The target was FlgN, a flagellar protein from Bacillota, although the sequence used may represent only one domain of it. The site was a largely helical surface with a short loop at one edge, where hydrophobic side chains lay among charged ones. The binder was a nanobody.

Target sequence: MSAAALTELTRLLEEQVQLYRTLNELAGRKEEALRLADVEAVEQINKLEQALVVKGGRLEKQRYEAQADLAVAWGVPVAELTLRAIAERADWATVARCRAAGAELGKLLAELEERNARCASIIAGALELVKRTLGGVAAGKNLVDRRV

Starting nanobody: EVQLVESGGGLVQPGGSLRLSCAASGRTGGLGLMAWFRQAPGQEREFVAGISVRSGTTLYADSVRGRFTNSRDNSKNTLYLQMNSLRAEDTAVYYCAAAQMSTLIFLDEPDEFAYWGQGTLVTVSS

Predicted structure:
Amino acid sequence: MSAAALTELTRLLEEQVQLYRTLNELAGRKEEALRLADVEAVEQINKLEQALVVKGGRLEKQRYEAQADLAVAWGVPVAELTLRAIAERADWATVARCRAAGAELGKLLAELEERNARCASIIAGALELVKRTLGGVAAGKNLVDRRV
Amino acid sequence: EVQLVESGGGLVQPGGSLRLSCAASGRTGGLGLMAWFRQAPGQEREFVAGISVRSGTTLYADSVRGRFTNSRDNSKNTLYLQMNSLRAEDTAVYYCAAAQMSTLIFLDEPDEFAYWGQGTLVTVSS
Repeated sequence: MSAAALTELTRLLEEQVQLYRTLNELAGRKEEALRLADVEAVEQINKLEQALVVKGGRLEKQRYEAQADLAVAWGVPVAELTLRAIAERADWATVARCRAAGAELGKLLAELEERNARCASIIAGALELVKRTLGGVAAGKNLVDRRV
Repeated sequence: EVQLVESGGGLVQPGGSLRLSCAASGRTGGLGLMAWFRQAPGQEREFVAGISVRSGTTLYADSVRGRFTNSRDNSKNTLYLQMNSLRAEDTAVYYCAAAQMSTLIFLDEPDEFAYWGQGTLVTVSS
């Protein structure tokens, strides 16, 4: 049994859970700030997000490496590193902890992607409104350029 | 957001066949994996079959390998499960599920799937 490698994977998943809970909270606050057109709040939230996104990338790389190490140790393709495969090789308590962390992380990742998509949609809508306003100003500029 | 609607469930005799369909609609462009899960009375939801949206690569639970075939019609955003040589233990509510590949840690874990259909009942009985 590669108990140390599975313990490390589980710890990394749990660290990712805490990080992505924080990122989800920030994304929710950013969505609200965008709806209120609160530019200063959006800028503050973006700064807080930046450091956490960098940490997220490092943790994700470490998790992938832990999964690859387990796959090699168990002689299976990484894609077959399923909860069933873990259950065949580890005690119930270890499986339960790993399952819980994986399920929560997957949920948080999905929620964050949906929240970020909504933020992007709000931003795109605001840009479209600005473009129509500038188009209207350009049309009004033609009227102002008319001379008596 | 994605909506999944299953169809094709019904009553069938042991040894018979049934084909389930799952129509996907909404913001489906980010989906990476579509899967079938099933739940028998008093049991937890169980992975049956999955298919990668991009590659078409399939994964099957050992209990259905060789009897069930998972496939996808890209032009209709529809997932199919062809179920052959049905047995009494295949009786369950069958659910279509979907997730982005980037959000899946363990491919057989139902709690990692963000999108679910309402289910379609399959009964295998004499």

Residues are numbered sequentially along each chain, not by an antibody convention. All structures, and all judgments of whether binding rose, fell or held steady, came from computation rather than measurement.

The starting nanobody engaged the target mainly through CDR3. Its I105 and F106 lay against a patch that included target L13 and G102, its T103 rested on target L109 and A110, and its Q100 formed a hydrogen bond to target E113. Binder D108 met the target around T82 to R84, while binder E109 and the framework residue E44 formed salt bridges with target R99. Each trial made one substitution in the parent, meaning the best design so far, and was compared with that parent.

Trial 1 introduced D108K in CDR3, and the variant came out behind in the prediction. The binder's aspartate had touched target T82 and L83 and formed hydrogen bonds to the backbone of L83 and R84. With lysine, the complex could not be modelled with confidence. A short carboxylate is well suited to accepting hydrogen bonds from backbone amides, whereas lysine cannot accept them and would bring a positive charge toward target R84. Either difference may have contributed, and the starting design remained the parent.

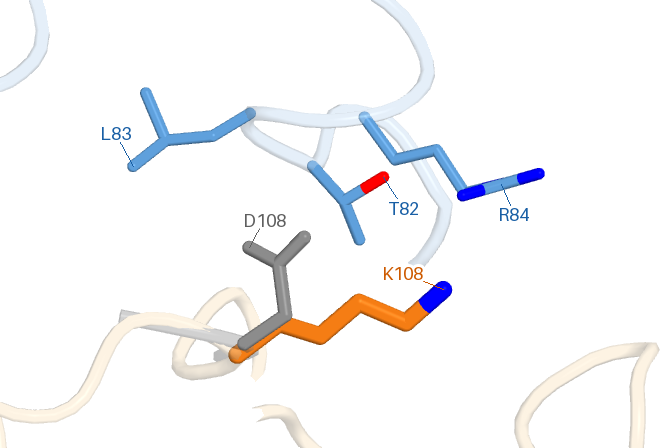
D108K near target T82, L83 and R84, with the variant laid onto the earlier design's pose; in the close-ups the old side chain is gray, the new one orange and the target's residues blue. The close-ups each come from a single predicted structure, whose polar contacts are dashed; the discussion ignores those that don't recur across predictions.

In trial 2, T103I in CDR3 put the design far ahead in the prediction. Threonine had rested on target L109 and A110, but the pose shifted and isoleucine lay against target R63. Binder R27 gained a salt bridge with target E113 and a contact with A117, and binder M101 reached target L105. In exchange, binder Q100 lost its hydrogen bond to target E113, and binder I105 left target L13 and G102.

Isoleucine keeps threonine's branch at the β-carbon but is larger and wholly nonpolar, which could suit the hydrocarbon portion of an arginine side chain. Because the nanobody moved, the gain probably reflected the new arrangement as well as this local contact. The T103I variant became the parent.

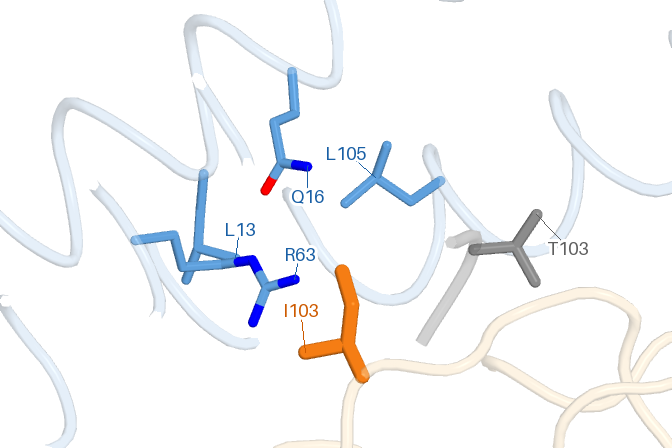
T103I with target L13, Q16, R63 and L105, the old binder laid onto the new pose.

Trial 3 tested R27K in CDR1, which fell behind the parent in the prediction. The binder's arginine had lain along target E113 and A117 and formed salt bridges with E113 and E114. Lysine kept only the contact with A117. Both residues are positive, but arginine reaches farther and spreads its hydrogen bond donors over a broad, flat group, which probably helped it span the neighboring glutamates. Arginine was retained.

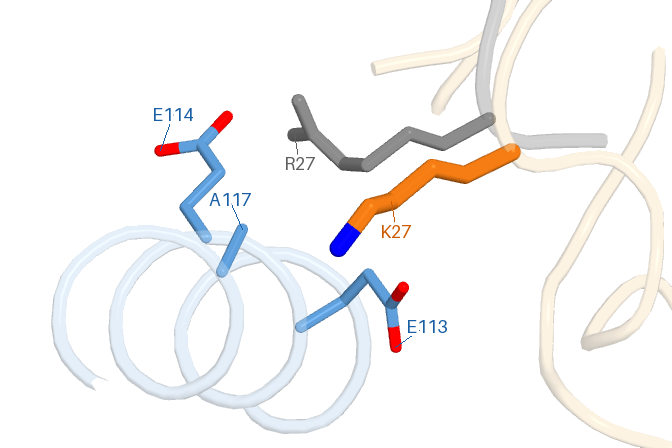
R27K beside target E113, E114 and A117.

With I103L, in trial 4, the design came out far behind in the prediction. Leucine touched target R63 just as isoleucine had, but the contacts changed farther along CDR3. Binder I105 lost target L9 and Q67, while binder F106 gained target L83. Leucine and isoleucine are isomers, so the result pointed to shape rather than size or hydrophobicity. Moving the branch one carbon away from the backbone may have altered how the adjoining residues were seated. The substitution was discarded.

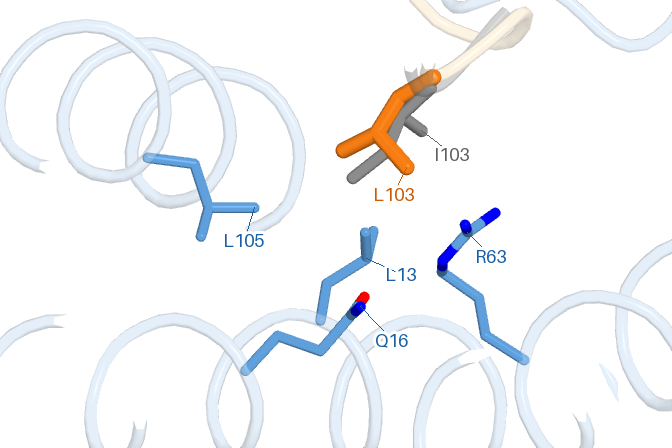
I103L among target L13, Q16, R63 and L105.

Trial 5 made I103V at the same position, and the prediction placed it behind the parent. Valine preserved the contact with target R63, so the contacts alone did not explain the decline. It shares isoleucine's β-branch but is one carbon smaller, and may have filled the space less completely in this parent. Isoleucine stayed.

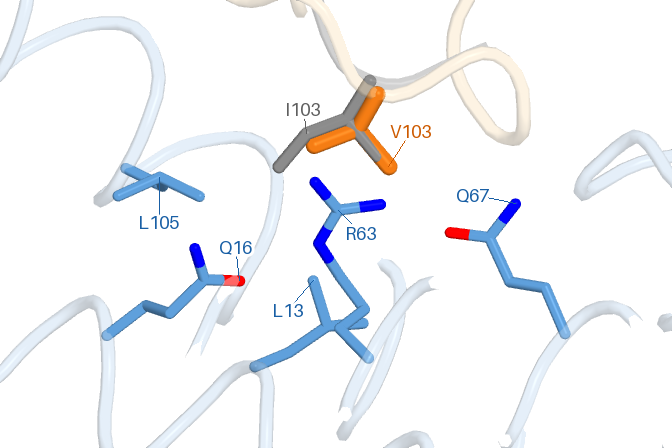
I103V with target L13, Q16, R63, Q67 and L105 around it.

The CDR3 substitution of trial 6, I105T, left the design far behind in the prediction. The binder's isoleucine had contacted target L9, Q67 and L83, and its backbone had formed a hydrogen bond with the backbone of L83. The threonine variant yielded no reliable model of the complex. Threonine offers less nonpolar surface and would place a hydroxyl beside the target's leucines. Although any such residue has the backbone atoms for that hydrogen bond, a well-fitted side chain was probably needed to hold them in place. The parent was unchanged.

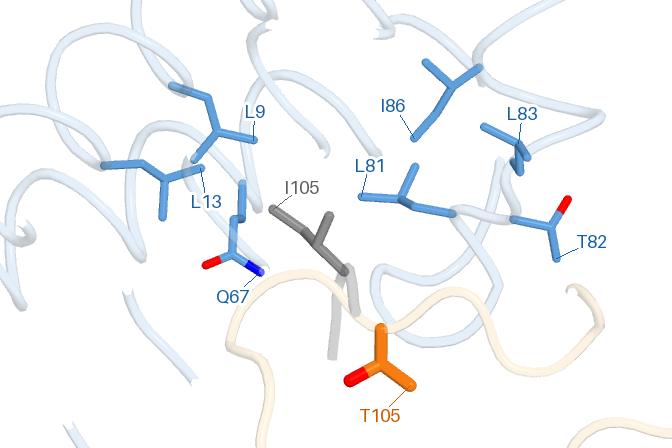
I105T amid target L9, L13, Q67, L81, T82, L83 and I86.

Trial 7 changed the next CDR3 residue with F106I, which finished far behind in the prediction. The binder's phenylalanine had lain against target L13, C98 and G102, whereas the isoleucine variant could not be placed confidently. Glycine has no side chain, so it leaves a shallow stretch of helix that a flat ring can cover closely. Isoleucine is also hydrophobic, but its shorter, branched shape presumably could not cover the same surface. Phenylalanine was kept.

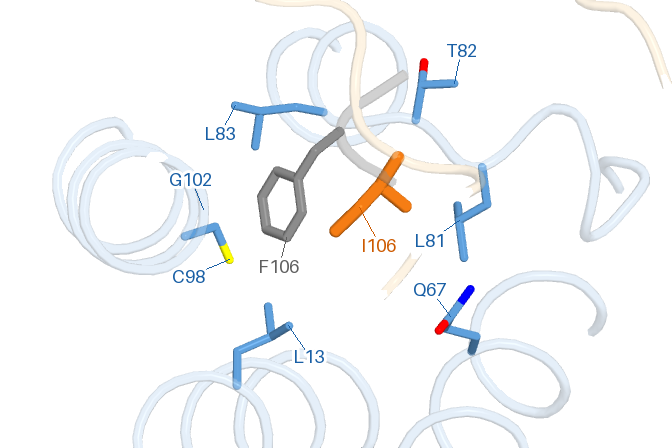
F106I, with the variant laid onto the earlier design's pose, near target L13, Q67, L81, T82, L83, C98 and G102.

In trial 8, the prediction put I103Q far behind the parent. Isoleucine's contact with target R63 gave way to a complex whose arrangement was uncertain. Glutamine can form hydrogen bonds with arginine, but it is flexible, polar and unbranched at the β-carbon. Taken with the threonine, leucine and valine results, this suggested that binder position 103 favored a side chain that was both nonpolar and β-branched. Glutamine was not adopted.

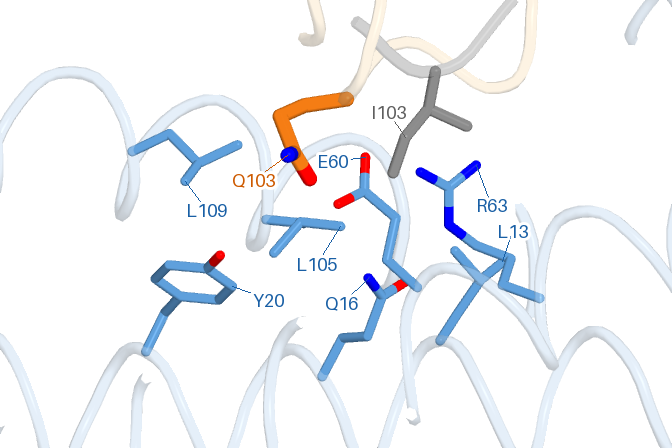
I103Q in the setting of target L13, Q16, Y20, E60, R63, L105 and L109.

Trial 9 introduced Q100H in CDR3 and came out ahead in the prediction. The binder's glutamine had touched target L109 and E113; histidine kept these contacts and added A110. A compact ring offers a broader, more rigid face than glutamine while remaining polar, which may have suited a surface where leucine and alanine adjoin a glutamate. The new parent carried T103I+Q100H.

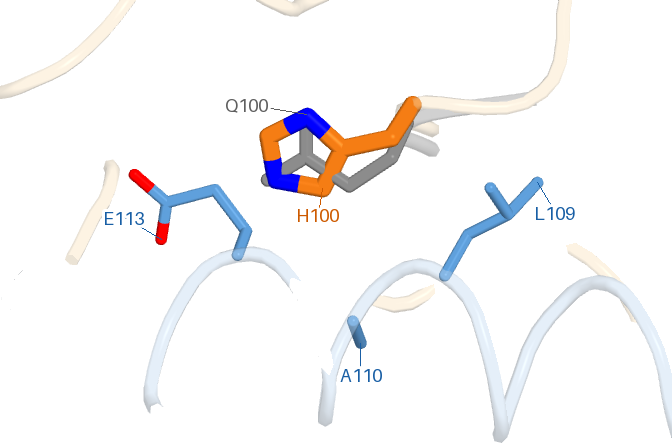
Q100H against target L109, A110 and E113.

For F106H, in trial 10, the predicted result was far behind the parent. Phenylalanine had again covered target L13, C98 and G102, and with histidine no trustworthy pose emerged. Histidine preserves a flat ring, but it is smaller and has nitrogens that are costly to bury without hydrogen bond partners. Since isoleucine had also fared poorly, binder position 106 appeared to need an aromatic shape and a nonpolar surface together. The parent kept its phenylalanine.

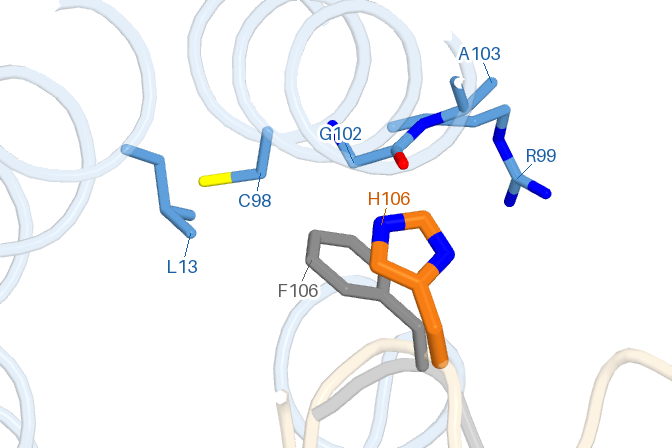
F106H alongside target L13, C98, R99, G102 and A103.

Trial 11 tested D108Y, and the variant trailed far behind in the prediction. In this parent, the binder's aspartate touched target T82 and formed a hydrogen bond to it. The tyrosine variant had no dependable position on the target. Tyrosine can form hydrogen bonds, but its hydroxyl sits at the far end of a bulky ring. As with lysine, the likely difficulty was the loss of a short, negatively charged acceptor close to the target's loop. Aspartate remained.

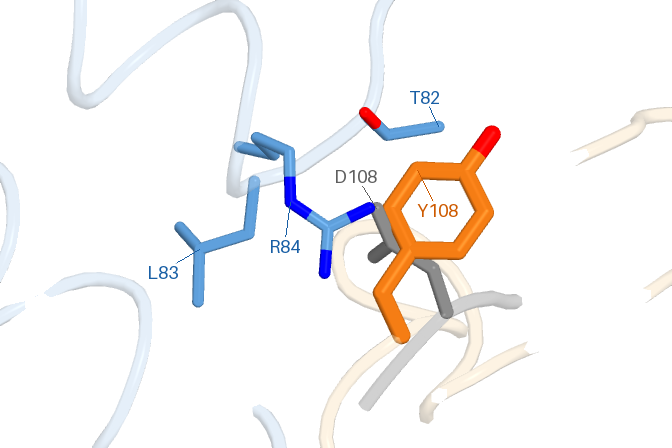
D108Y near target T82, L83 and R84, with the variant laid onto the earlier design's pose.

Trial 12 moved to CDR2 with L59I, which came out about level in the prediction. The binder's leucine had rested on target E80, while isoleucine only grazed A79, E80 and T82. Loosening this contact had little predicted cost, suggesting that it contributed little to the interface. With no clear gain, leucine was retained.

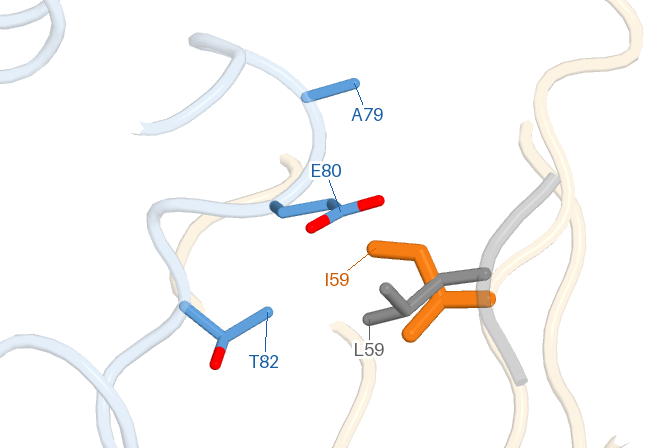
L59I next to target A79, E80 and T82.

In trial 13, E112Y in CDR3 came out far ahead in the prediction. The binder's glutamate had touched target G102 and A103 and formed a hydrogen bond to the backbone of A103. Tyrosine instead lay across target G102, L105, G106 and L109. Elsewhere, binder M101 left target G102 and L105 and gained Y20, binder D111 gained target A103, and binder F106 lost target C98.

Target G102 and G106 sit about one helical turn apart, leaving an open surface bordered by leucines. A flat aromatic ring probably suited this uncharged surface much better than a carboxylate, although the neighboring adjustments may also have helped. The parent now carried T103I+Q100H+E112Y.

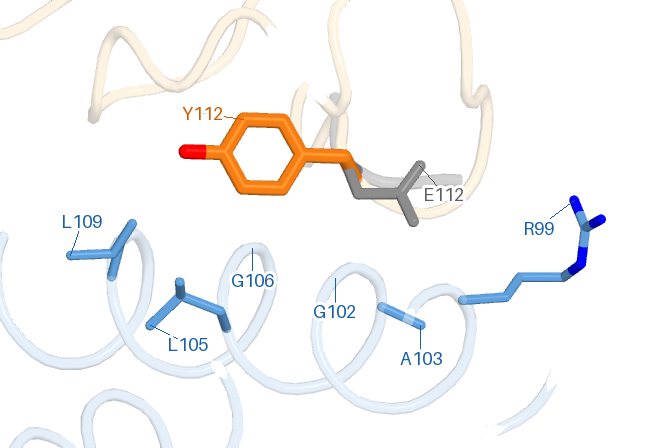
E112Y with target R99, G102, A103, L105, G106 and L109.

Trial 14 made L59R, and the prediction was essentially unchanged. Like leucine, the binder's arginine touched target E80, but it also contacted A79 and formed a hydrogen bond to its backbone. Binder M101 gained a contact with target E60. These additions brought no clear advantage, perhaps because an exposed hydrogen bond largely replaces one made with water. The substitution was not carried forward.

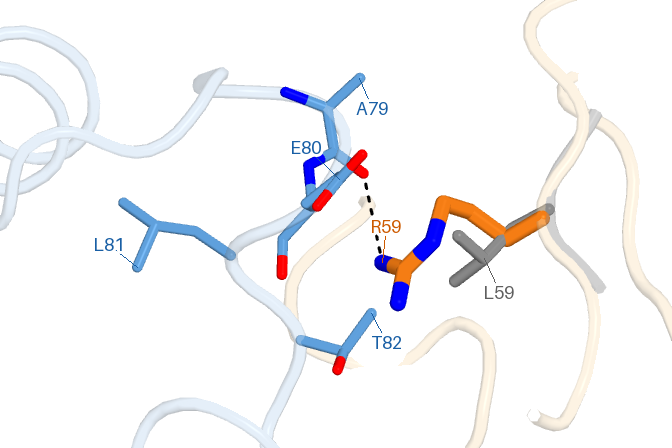
L59R beside target A79, E80, L81 and T82.

The variant in trial 15, L104F in CDR3, drew about even with the parent in the prediction. The binder's leucine had only brushed target A79, L81 and T82, whereas phenylalanine settled against A79. The larger ring probably buried too little additional surface at this edge of the site to matter. The parent stood.

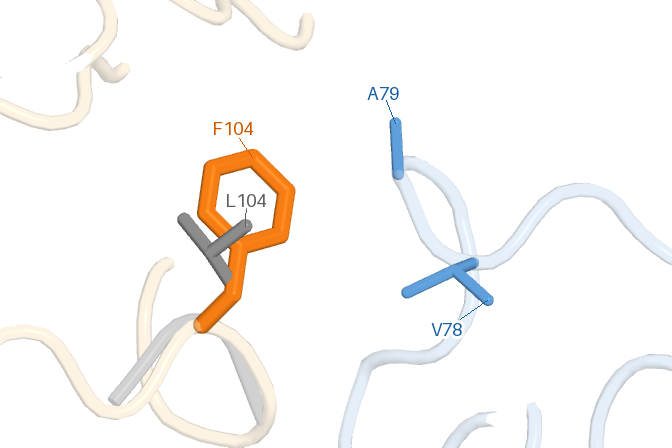
L104F near target V78 and A79.

Trial 16 repeated I103V in the current parent, and it came out about level in the prediction. Both isoleucine and valine contacted target R63. The same substitution had fallen behind before Q100H and E112Y were present, a difference that the contacts did not explain. The later interface may have depended less on isoleucine's extra carbon, which would show how a substitution's effect can vary with its background. Isoleucine was kept.

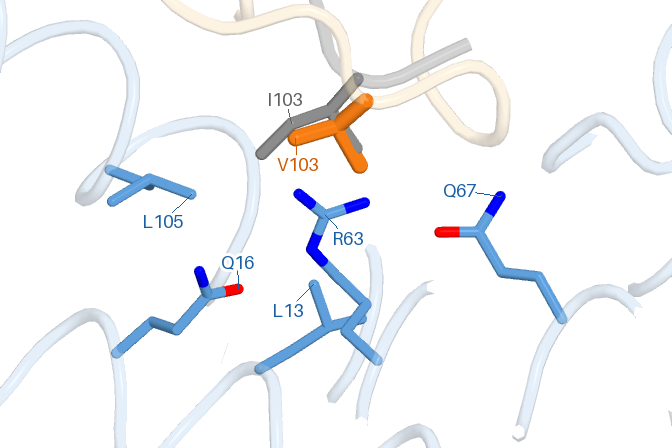
I103V among target L13, Q16, R63, Q67 and L105.

In trial 17, Y112W slipped behind the parent in the prediction. Tryptophan touched the same target residues as tyrosine, G102, L105, G106 and L109, so no lost contact accounted for the result. Its larger ring system may have fitted the shallow surface less comfortably without covering anything new. Tyrosine stayed at binder position 112.

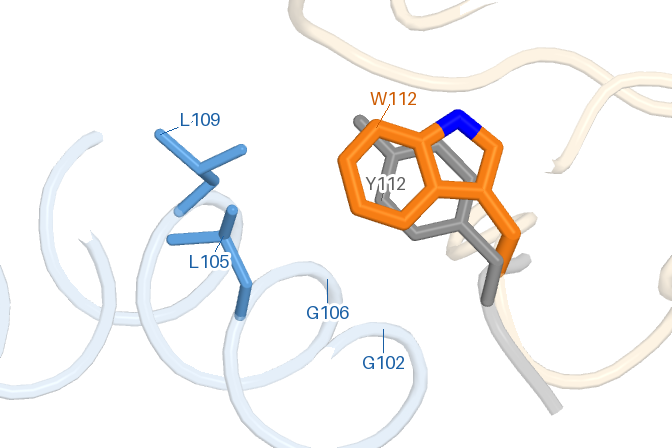
Y112W over target G102, L105, G106 and L109.

Trial 18 introduced L104E, which came out neither clearly ahead nor behind in the prediction. Leucine's slight contacts with target A79, L81 and T82 were replaced by a hydrogen bond from glutamate to target Y64. Binder R54 also reached Y64, and binder S102 gained a backbone hydrogen bond with it. The cost of taking polar groups out of water may have offset these gains. With aliphatic, aromatic and acidic residues all faring similarly, binder position 104 appeared permissive, and leucine was retained.

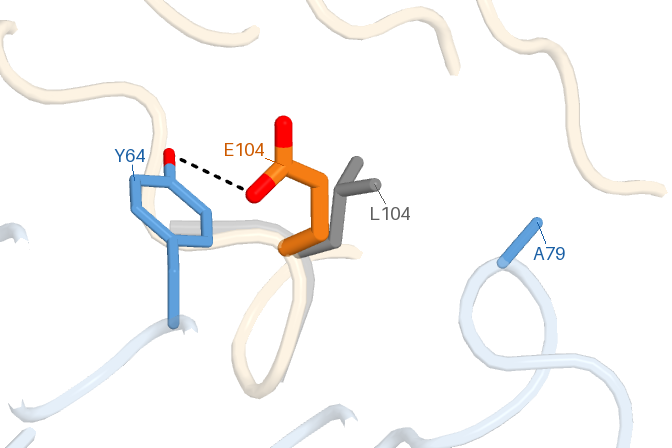
L104E with target Y64 and A79.

The best design overall was therefore T103I+Q100H+E112Y. It came out far ahead of the starting nanobody in the prediction, and its interface was modelled with confidence.

Final nanobody: EVQLVESGGGLVQPGGSLRLSCAASGRTGGLGLMAWFRQAPGQEREFVAGISVRSGTTLYADSVRGRFTNSRDNSKNTLYLQMNSLRAEDTAVYYCAAAHMSILIFLDEPDYFAYWGQGTLVTVSS

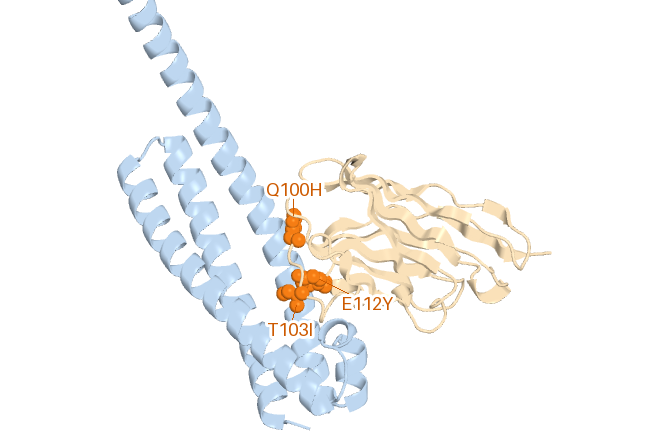
The whole final complex, with the target pale blue, the binder pale orange and the side chains that differ from the start shown as orange spheres.

Against this target, the predictions favored a CDR3 with closely fitted nonpolar and aromatic side chains. Binder position 103 called for a nonpolar, β-branched residue against target R63, with isoleucine the most dependable and valine comparable only in the later background. Binder I105 suited target L9 and Q67 while pairing with the backbone of L83. Binder F106 covered target L13 and G102, and binder Y112 suited the open helical face formed by target G102, L105, G106 and L109.

Around this core, the predictions favored histidine at binder position 100 against target L109, A110 and E113, a short acidic residue at binder position 108 beside target T82, and arginine at binder position 27 for target E113 and E114. The salt bridge between binder E109 and target R99 was present in both the starting and final models, although its contribution was never tested. Binder positions 59 and 104 tolerated change without rewarding it.

The predictions argued against polar residues at binder positions 103, 105 and 106, against lysine or tyrosine at 108, and against glutamate or the bulkier tryptophan at 112. They also disfavored several seemingly conservative exchanges, namely leucine at 103, isoleucine at 106 and lysine at 27, where matching hydrophobicity or charge did not appear to make up for a different shape.